# Fitting a minibinder to an L27 domain-containing protein

This site on an L27 domain-containing protein from Streptomycetaceae poses a problem of mixed chemistry. Its helices and loops offer leucine, isoleucine, valine and methionine alongside histidine, glutamine and aspartate. A binder has to cover the nonpolar surface without leaving polar groups stranded, cut off from both water and a partner.

Target sequence: MADHFEHLLLAHDLIARTERAVKRVAHLAVDTGVTFSVDDIVDAVERELPAGYAAPTTGTVTRRDVITQMAQDILSGAMYTGT

Starting binder, 94 residues: MSWEERLEEVIEELKGEEKKPGAEDMIEFARDVLRSLKDPNLSEREKLEHALVQLRYLQIFLSIYEKNGGSPEIKKKVREILEEALKEVEKKLA

The two are predicted to dock like this:
Amino acid sequence: MADHFEHLLLAHDLIARTERAVKRVAHLAVDTGVTFSVDDIVDAVERELPAGYAAPTTGTVTRRDVITQMAQDILSGAMYTGT
Amino acid sequence: MSWEERLEEVIEELKGEEKKPGAEDMIEFARDVLRSLKDPNLSEREKLEHALVQLRYLQIFLSIYEKNGGSPEIKKKVREILEEALKEVEKKLA
């Protein structure tokens, strides 16, 4: 029970951070005319994470792998982002 | 057959592939979706909000599974389930 809700909260928080990073980079690209890579987004997300921040993964998939795929999915419009 | 029933079938198929990157995570999040929808302590809205986050992660791990040699048949089944489930959940939350 507690692990389920904690897992859900972590999962939601990482989505929210990644969505914010994508929006910030998109805004900067429009304002500056500079193109940004997926790696720039991932670096920004990882830089703001607190020490010991856990990844919502149980296997050999790393936190960086998850953030990378999430950013790619958001940029391509493949991921449901809500609202 | 409902997408929930198809998701249960896919979980069993993925158990044979747990060593492939992403497969174990797909199983976990798929089980979490089903658990959330059946949780009597959650309101209907809470069930859907929880399922939405879990389905987003199922989608992420499906992409990772695909890139790491995942079964095309399982990929197709999960893509179809995700498309139907996300559409239903989004409609009900609107």

All structures and binding outcomes here are predictions from a modeled interface, with nothing measured. Each candidate makes substitutions in the binder and is compared with the baseline, the best design so far.

## 1. What do Ile64 to Lys and Lys67 to Gln do?

Result: The calculation strongly disfavors this candidate. In binder helix 3, Ile64 rests against target Val61 and Gln69, while Lys67 hydrogen-bonds to target Gln69 and Gln72. The candidate cannot be placed reliably, so its contacts are unknown, but a charge beside the valine is a plausible cost.

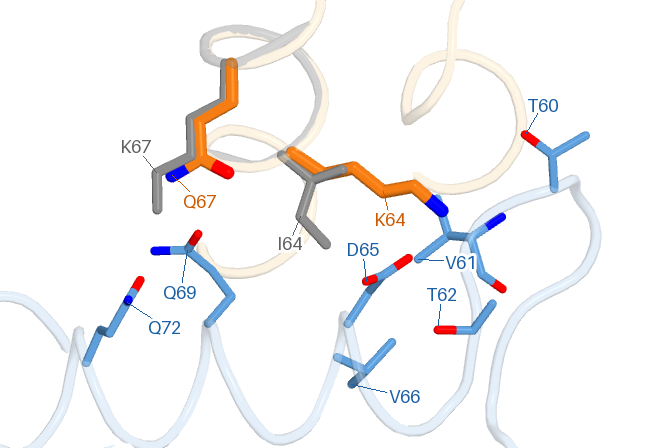
Ile64 to Lys and Lys67 to Gln, overlaid on the baseline pose near target Val61, Gln69 and Gln72, with old side chains gray, new ones orange and target residues blue. The close-ups each come from a single predicted structure, whose polar contacts are dashed; the text counts only contacts that most of the models share.

## 2. How do His50 to Leu, Arg56 to Lys and Ile60 to Phe fare?

Result: The predicted effect is large and negative. These helix 3 residues normally meet target Leu8 (His50), Met79 and Tyr80 (Arg56), and Gln69, Met70 and Met79 (Ile60). No dependable binding geometry emerges, and the three effects cannot be separated.

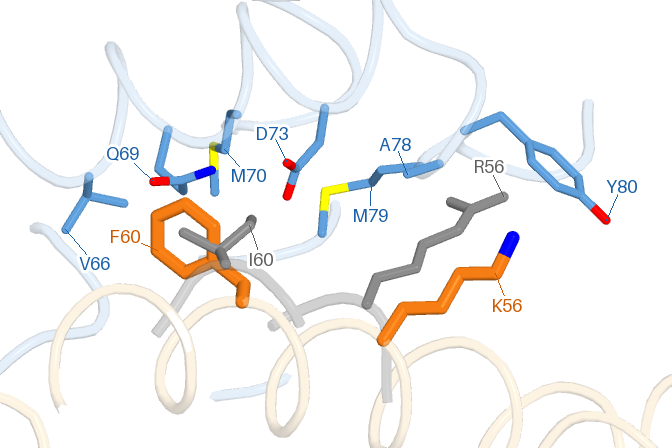
Ile60 to Phe and Arg56 to Lys beside target Gln69, Met70, Met79 and Tyr80.

## 3. What follows from Ile60 to Asp and Glu90 to Met?

Result: The candidate scores far below the baseline. Asp60 loses isoleucine's contact with target Met79 and brings a negative charge near target Asp73. Repulsion and lost nonpolar packing are likely causes. Met90, in helix 4, only grazes target Tyr80.

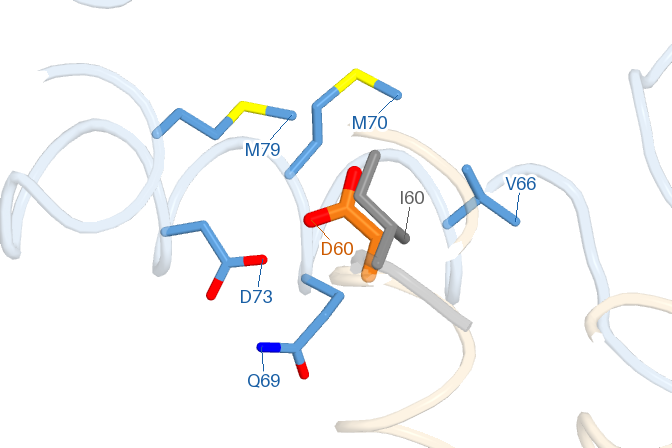
Ile60 to Asp among target Gln69, Met70, Asp73 and Met79.

## 4. What about Val53 to Ile, Gln59 to Asp and Pro72 to Glu?

Result: The set is predicted to be neutral and is not kept. In helix 3, Ile53 retains valine's contacts with target Leu8 and His12 but not Ala11, and Asp59 gives up a hydrogen bond to the target Ala78 backbone. Position 72, in helix 4, stays clear of the target. These losses seem tolerable or offset.

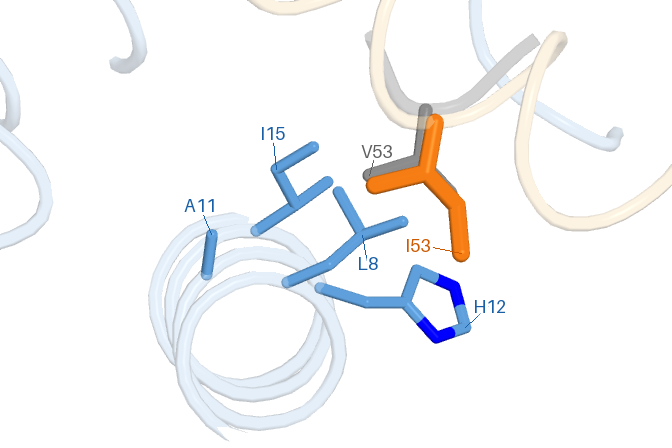
Val53 to Ile facing target Leu8, Ala11, His12 and Ile15.

## 5. How do Asp25 to Gly, Glu28 to Lys and Leu86 to Phe compare?

Result: The calculation favors this candidate, which becomes the baseline. In helix 2, Gly25 replaces aspartate's contacts with target Thr57 and Thr58 with a hydrogen bond from its own backbone to Thr58. Position 28 skims that threonine before and after. In helix 4, Phe86 reaches target Tyr80, which leucine did not, and binder Arg56 gains a salt bridge to target Glu19. Added aromatic packing may help, but the credit is shared.

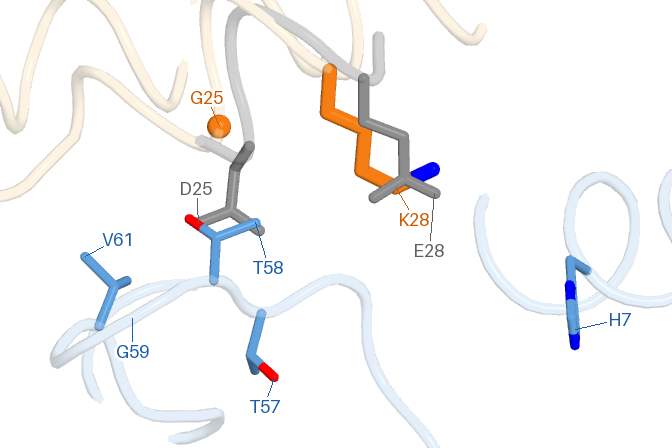
Asp25 to Gly and Glu28 to Lys near target Thr57, Thr58 and Gly59.

## 6. What changes with Ser63 to Lys and Phe86 to Trp?

Result: The candidate scores level with the baseline, which stays. Lys63, in helix 3, turns serine's hydrogen bond with target Asp73 into a salt bridge. Trp86 adds a hydrogen bond to the target Tyr80 backbone and touches Thr81. Binder Lys67 and Glu90 lose some packing, however, which may cancel these gains.

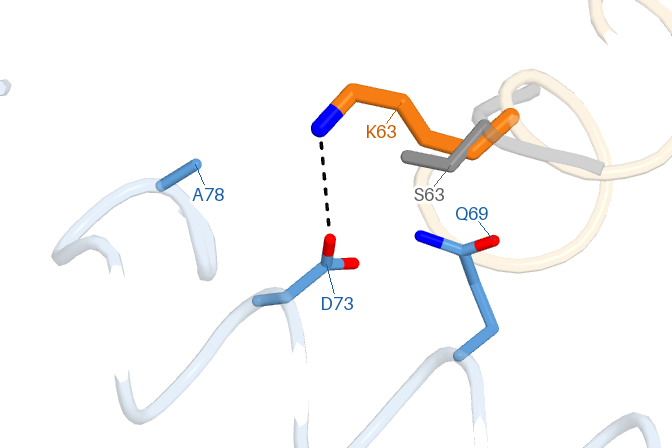
Ser63 to Lys beside target Gln69 and Asp73.

## 7. What is the effect of Pro21 to Asp and Arg56 to His?

Result: The pair is predicted to be strongly deleterious. Asp21, in a binder loop, gains a hydrogen bond to target Thr60. His56 still touches target Ile15 and Met79 but loses arginine's salt bridge to Glu19 and hydrogen bond to the Tyr80 backbone. A shorter, mostly uncharged side chain may suit this spot poorly, though removing proline could also loosen the loop.

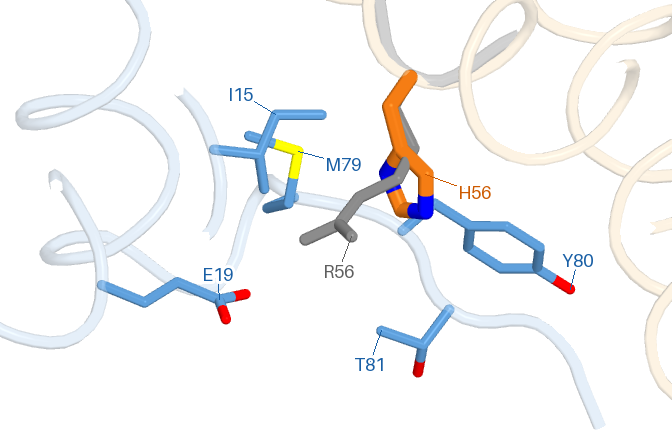
Arg56 to His near target Ile15, Glu19, Met79 and Tyr80.

## 8. How do Leu52 to Ile, Val53 to Leu and Glu90 to Tyr perform?

Result: The candidate scores below the baseline. Position 52, in helix 3, makes no lasting contact either way. Leu53 loses target Ala11, but so did the tolerated Ile53, so that alone is a weak explanation. Tyr90 still lies against target Tyr80 without glutamate's hydrogen bond, and binder Ser63 loses its bond to target Asp73. Several small costs may add up.

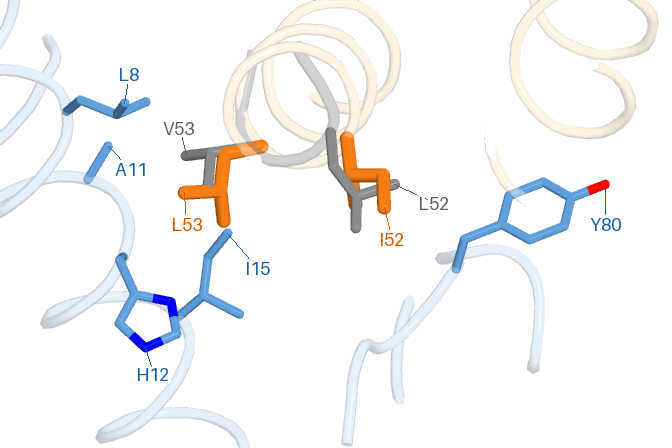
Val53 to Leu and Leu52 to Ile, with target Leu8, Ala11 and His12.

## 9. What comes of Ser36 to Asp and Glu90 to Leu?

Result: The predicted effect is positive, and both substitutions join the baseline. Asp36, in helix 2, hydrogen-bonds to target His4, which serine did not reach; a carboxylate is a natural partner for a histidine NH. Leu90 trades contact with target Tyr80 for Gly82. Binder Arg35 also bonds to target His4, and binder Leu42 meets target Phe5, so a firmer hold on the target's first helix may contribute.

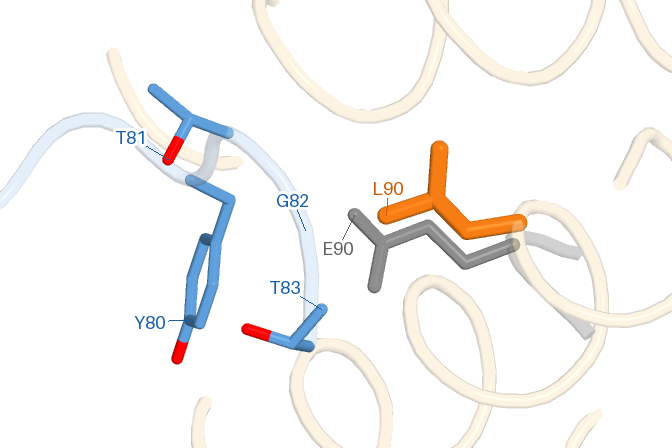
Glu90 to Leu beside target Tyr80 and Gly82.

## 10. What happens with His50 to Phe and Val53 to Phe?

Result: This candidate is heavily disfavored by the calculation. Phe50 keeps histidine's contacts with target Phe5 and Leu8. Phe53 touches only target His12, losing Leu8 and Ala11. The ring is probably too bulky for valine's place, although losing a polar group at 50 may also matter.

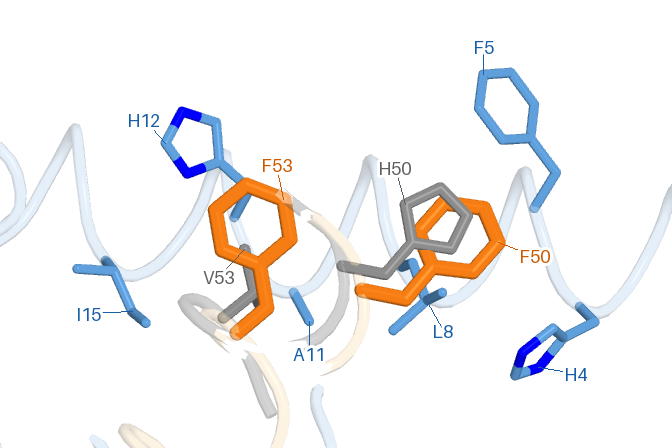
Val53 to Phe and His50 to Phe along target Phe5, Leu8, Ala11 and His12.

## 11. Where do Arg56 to Met and Phe61 to Gln lead?

Result: The candidate falls far below the baseline in the calculation. Met56 keeps target Ile15 but loses Met79 and the bond to the Tyr80 backbone. In helix 3, Phe61 covers target Val61 and Val66, which Gln61 merely brushes. A polar amide is likely a poor replacement for a ring against two valines.

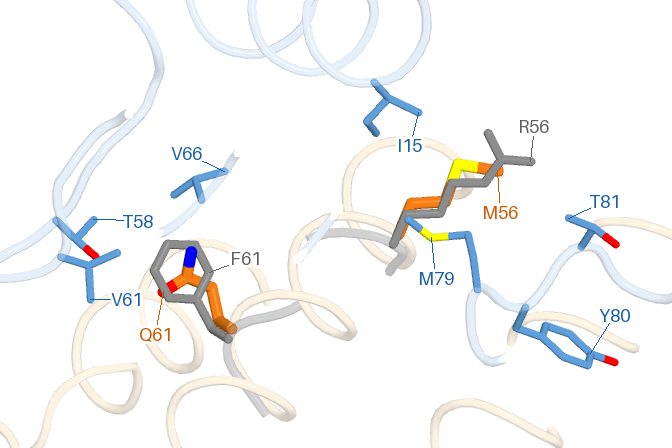
Arg56 to Met and Phe61 to Gln, with target Ile15, Val61, Val66, Met79 and Tyr80.

## 12. What do Glu24 to Gln and Phe61 to Val bring?

Result: A large negative effect is predicted. Gln24, in helix 2, exchanges packing against target Thr58 for a hydrogen bond to the Gly59 backbone. The binder's new Val61 makes no stable contact with the target. Being nonpolar is apparently not enough here: the side chain also needs reach.

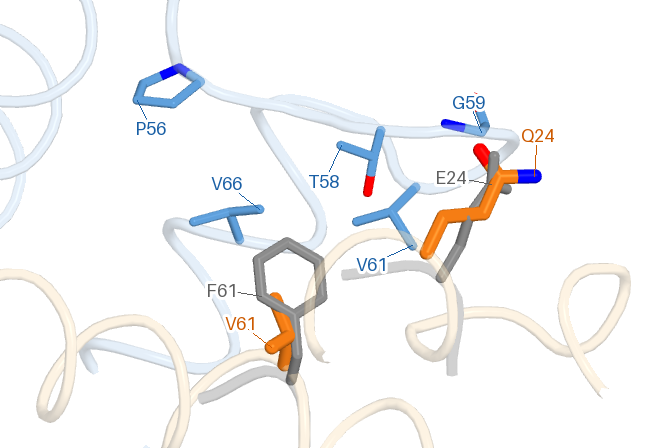
Glu24 to Gln and Phe61 to Val near target Thr58, Gly59, Val61 and Val66.

## 13. How does the binder respond to His50 to Asn and Lys67 to Asp?

Result: The pair is predicted to be highly deleterious. His50 normally covers target Phe5 and Leu8, and Lys67 bonds to target Gln69 and Gln72. Both replacements are shorter and one reverses a charge, but the modeled complex is too uncertain to show what happens.

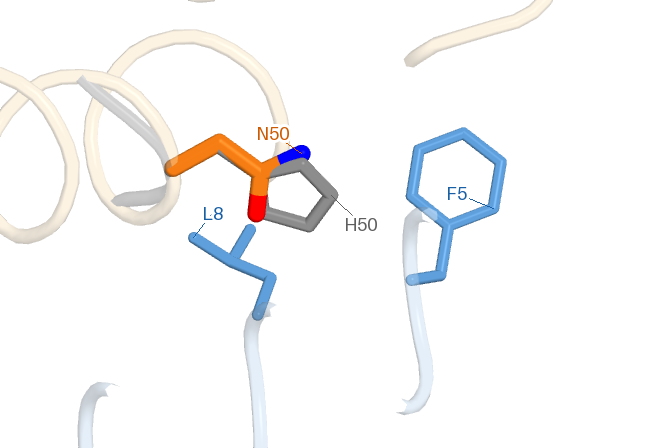
His50 to Asn, overlaid on the baseline pose beside target Phe5 and Leu8.

## 14. What about Phe29 to Tyr, Ile64 to Ser and Lys67 to Thr?

Result: The calculation strongly disfavors the combination. In helix 2, Tyr29 swaps packing against target Pro56 for a hydrogen bond to His7. Ser64 scarcely reaches target Val61, and Thr67 loses lysine's bonds to target Gln69 and Gln72. Shortening both side chains probably weakens this end of helix 3.

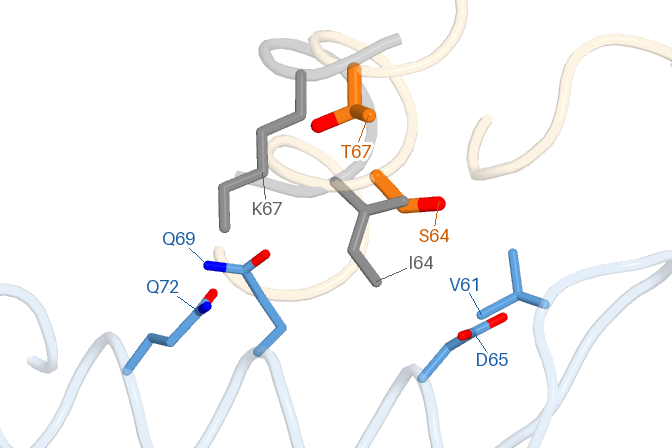
Ile64 to Ser and Lys67 to Thr near target Val61, Gln69 and Gln72.

## 15. How do Asp32 to Glu and Gln59 to Glu compare?

Result: The predicted effect is negative. Position 32, in helix 2, touches target His4 with either acid. Glu59 lies against target Met79 and Tyr80 but lacks the amide that donates a hydrogen bond to the Ala78 backbone. Asp59 lost that bond without a net penalty, so the contacts do not settle the cause.

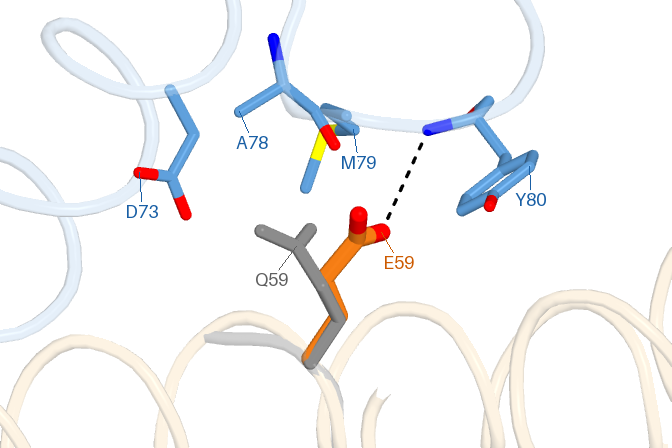
Gln59 to Glu beside target Ala78, Met79 and Tyr80.

## 16. What follows from Asp32 to Thr and Gln54 to Gly?

Result: The candidate scores far below the baseline. Thr32 leaves target His4, and binder Arg35 loses its hydrogen bond there. Gly54 removes the side chain lying against target Leu8, and glycine's flexibility may also destabilize binder helix 3.

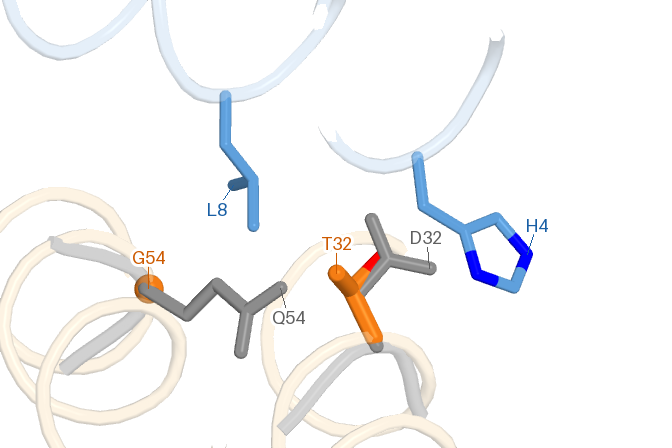
Gln54 to Gly and Asp32 to Thr, with target His4 and Leu8.

## 17. What is the effect of Gln54 to Glu and Lys75 to Ala?

Result: The pair is predicted to be beneficial and enters the baseline. Glu54, similar in shape to glutamine, keeps the contact with target Leu8. Position 75, in helix 4, remains off the interface. Binder Arg56 shifts its hydrogen bond from the backbone of target Tyr80 to that of Met79, and binder Glu24 bonds to target Gly59, while other bonds disappear. The contacts give no clear reason for the gain.

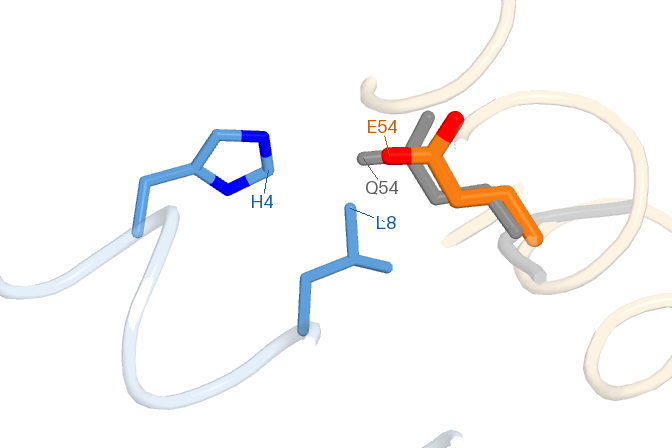
Gln54 to Glu near target His4 and Leu8.

## 18. What changes with Lys20 to Tyr and Arg56 to Lys?

Result: The predicted effect is neutral, and the baseline stands. Loop position 20 does not engage the target with either residue. Lys56 keeps arginine's packing against target Ile15, Met79 and Tyr80 but loses the Met79 backbone bond, while binder Gln59 picks one up. A long, positive side chain seems adequate, suggesting that Lys56 was not the main problem in candidate 2.

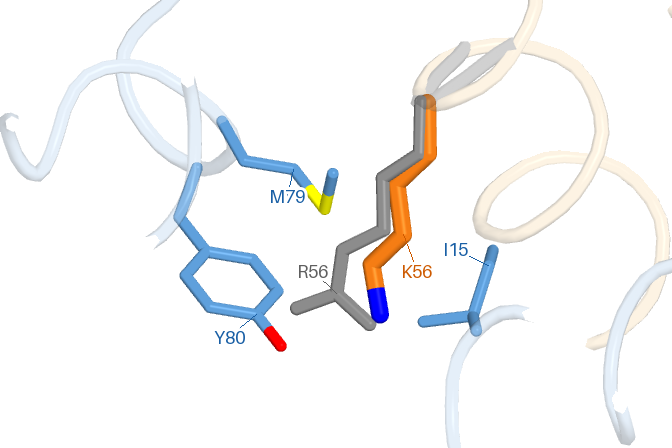
Arg56 to Lys among target Ile15, Met79 and Tyr80.

## The final design

Candidate 17 is the best overall, scoring far above the starting binder with a confidently modeled interface. It carries Asp25 to Gly, Glu28 to Lys, Ser36 to Asp, Gln54 to Glu, Lys75 to Ala, Leu86 to Phe and Glu90 to Leu.

Final sequence: MSWEERLEEVIEELKGEEKKPGAEGMIKFARDVLRDLKDPNLSEREKLEHALVELRYLQIFLSIYEKNGGSPEIAKKVREILEEAFKEVLKKLA

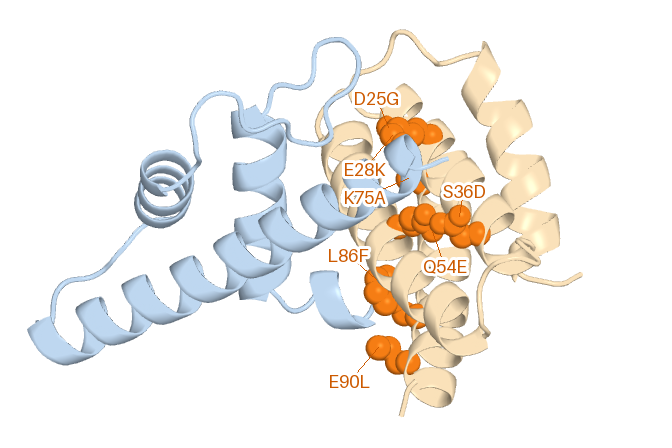
The final complex, with the target pale blue, the binder pale orange and side chains that differ from the start as orange spheres.

## What this target wants from a binder

The predictions favor an interface built on binder helix 3, though every substitution was tested in company, so single-position preferences are inferences. The center is largely nonpolar: a compact, branched Val or Ile at 53 against target Leu8, Ile60 against the target methionines, and Phe61 and Ile64 over the target valines. Binder Tyr57, never varied, spans target Ala11, Ile15, Pro56 and Met70.

Around this center, the predictions favor keeping His50 and a Gln or Glu at 54 beside target Leu8, Arg or Lys at 56, and Lys67 for the target glutamines. The improved designs also place Gly25 beside target Thr58, Asp36 with Asp32 and Arg35 around target His4, and Phe86 against the target's C-terminal end.

The choices to avoid, on these predictions, are an acid at 60 near target Asp73, an aromatic ring at 53, glycine at 54, small or polar residues at 61 and 64, and short or uncharged ones at 56 and 67.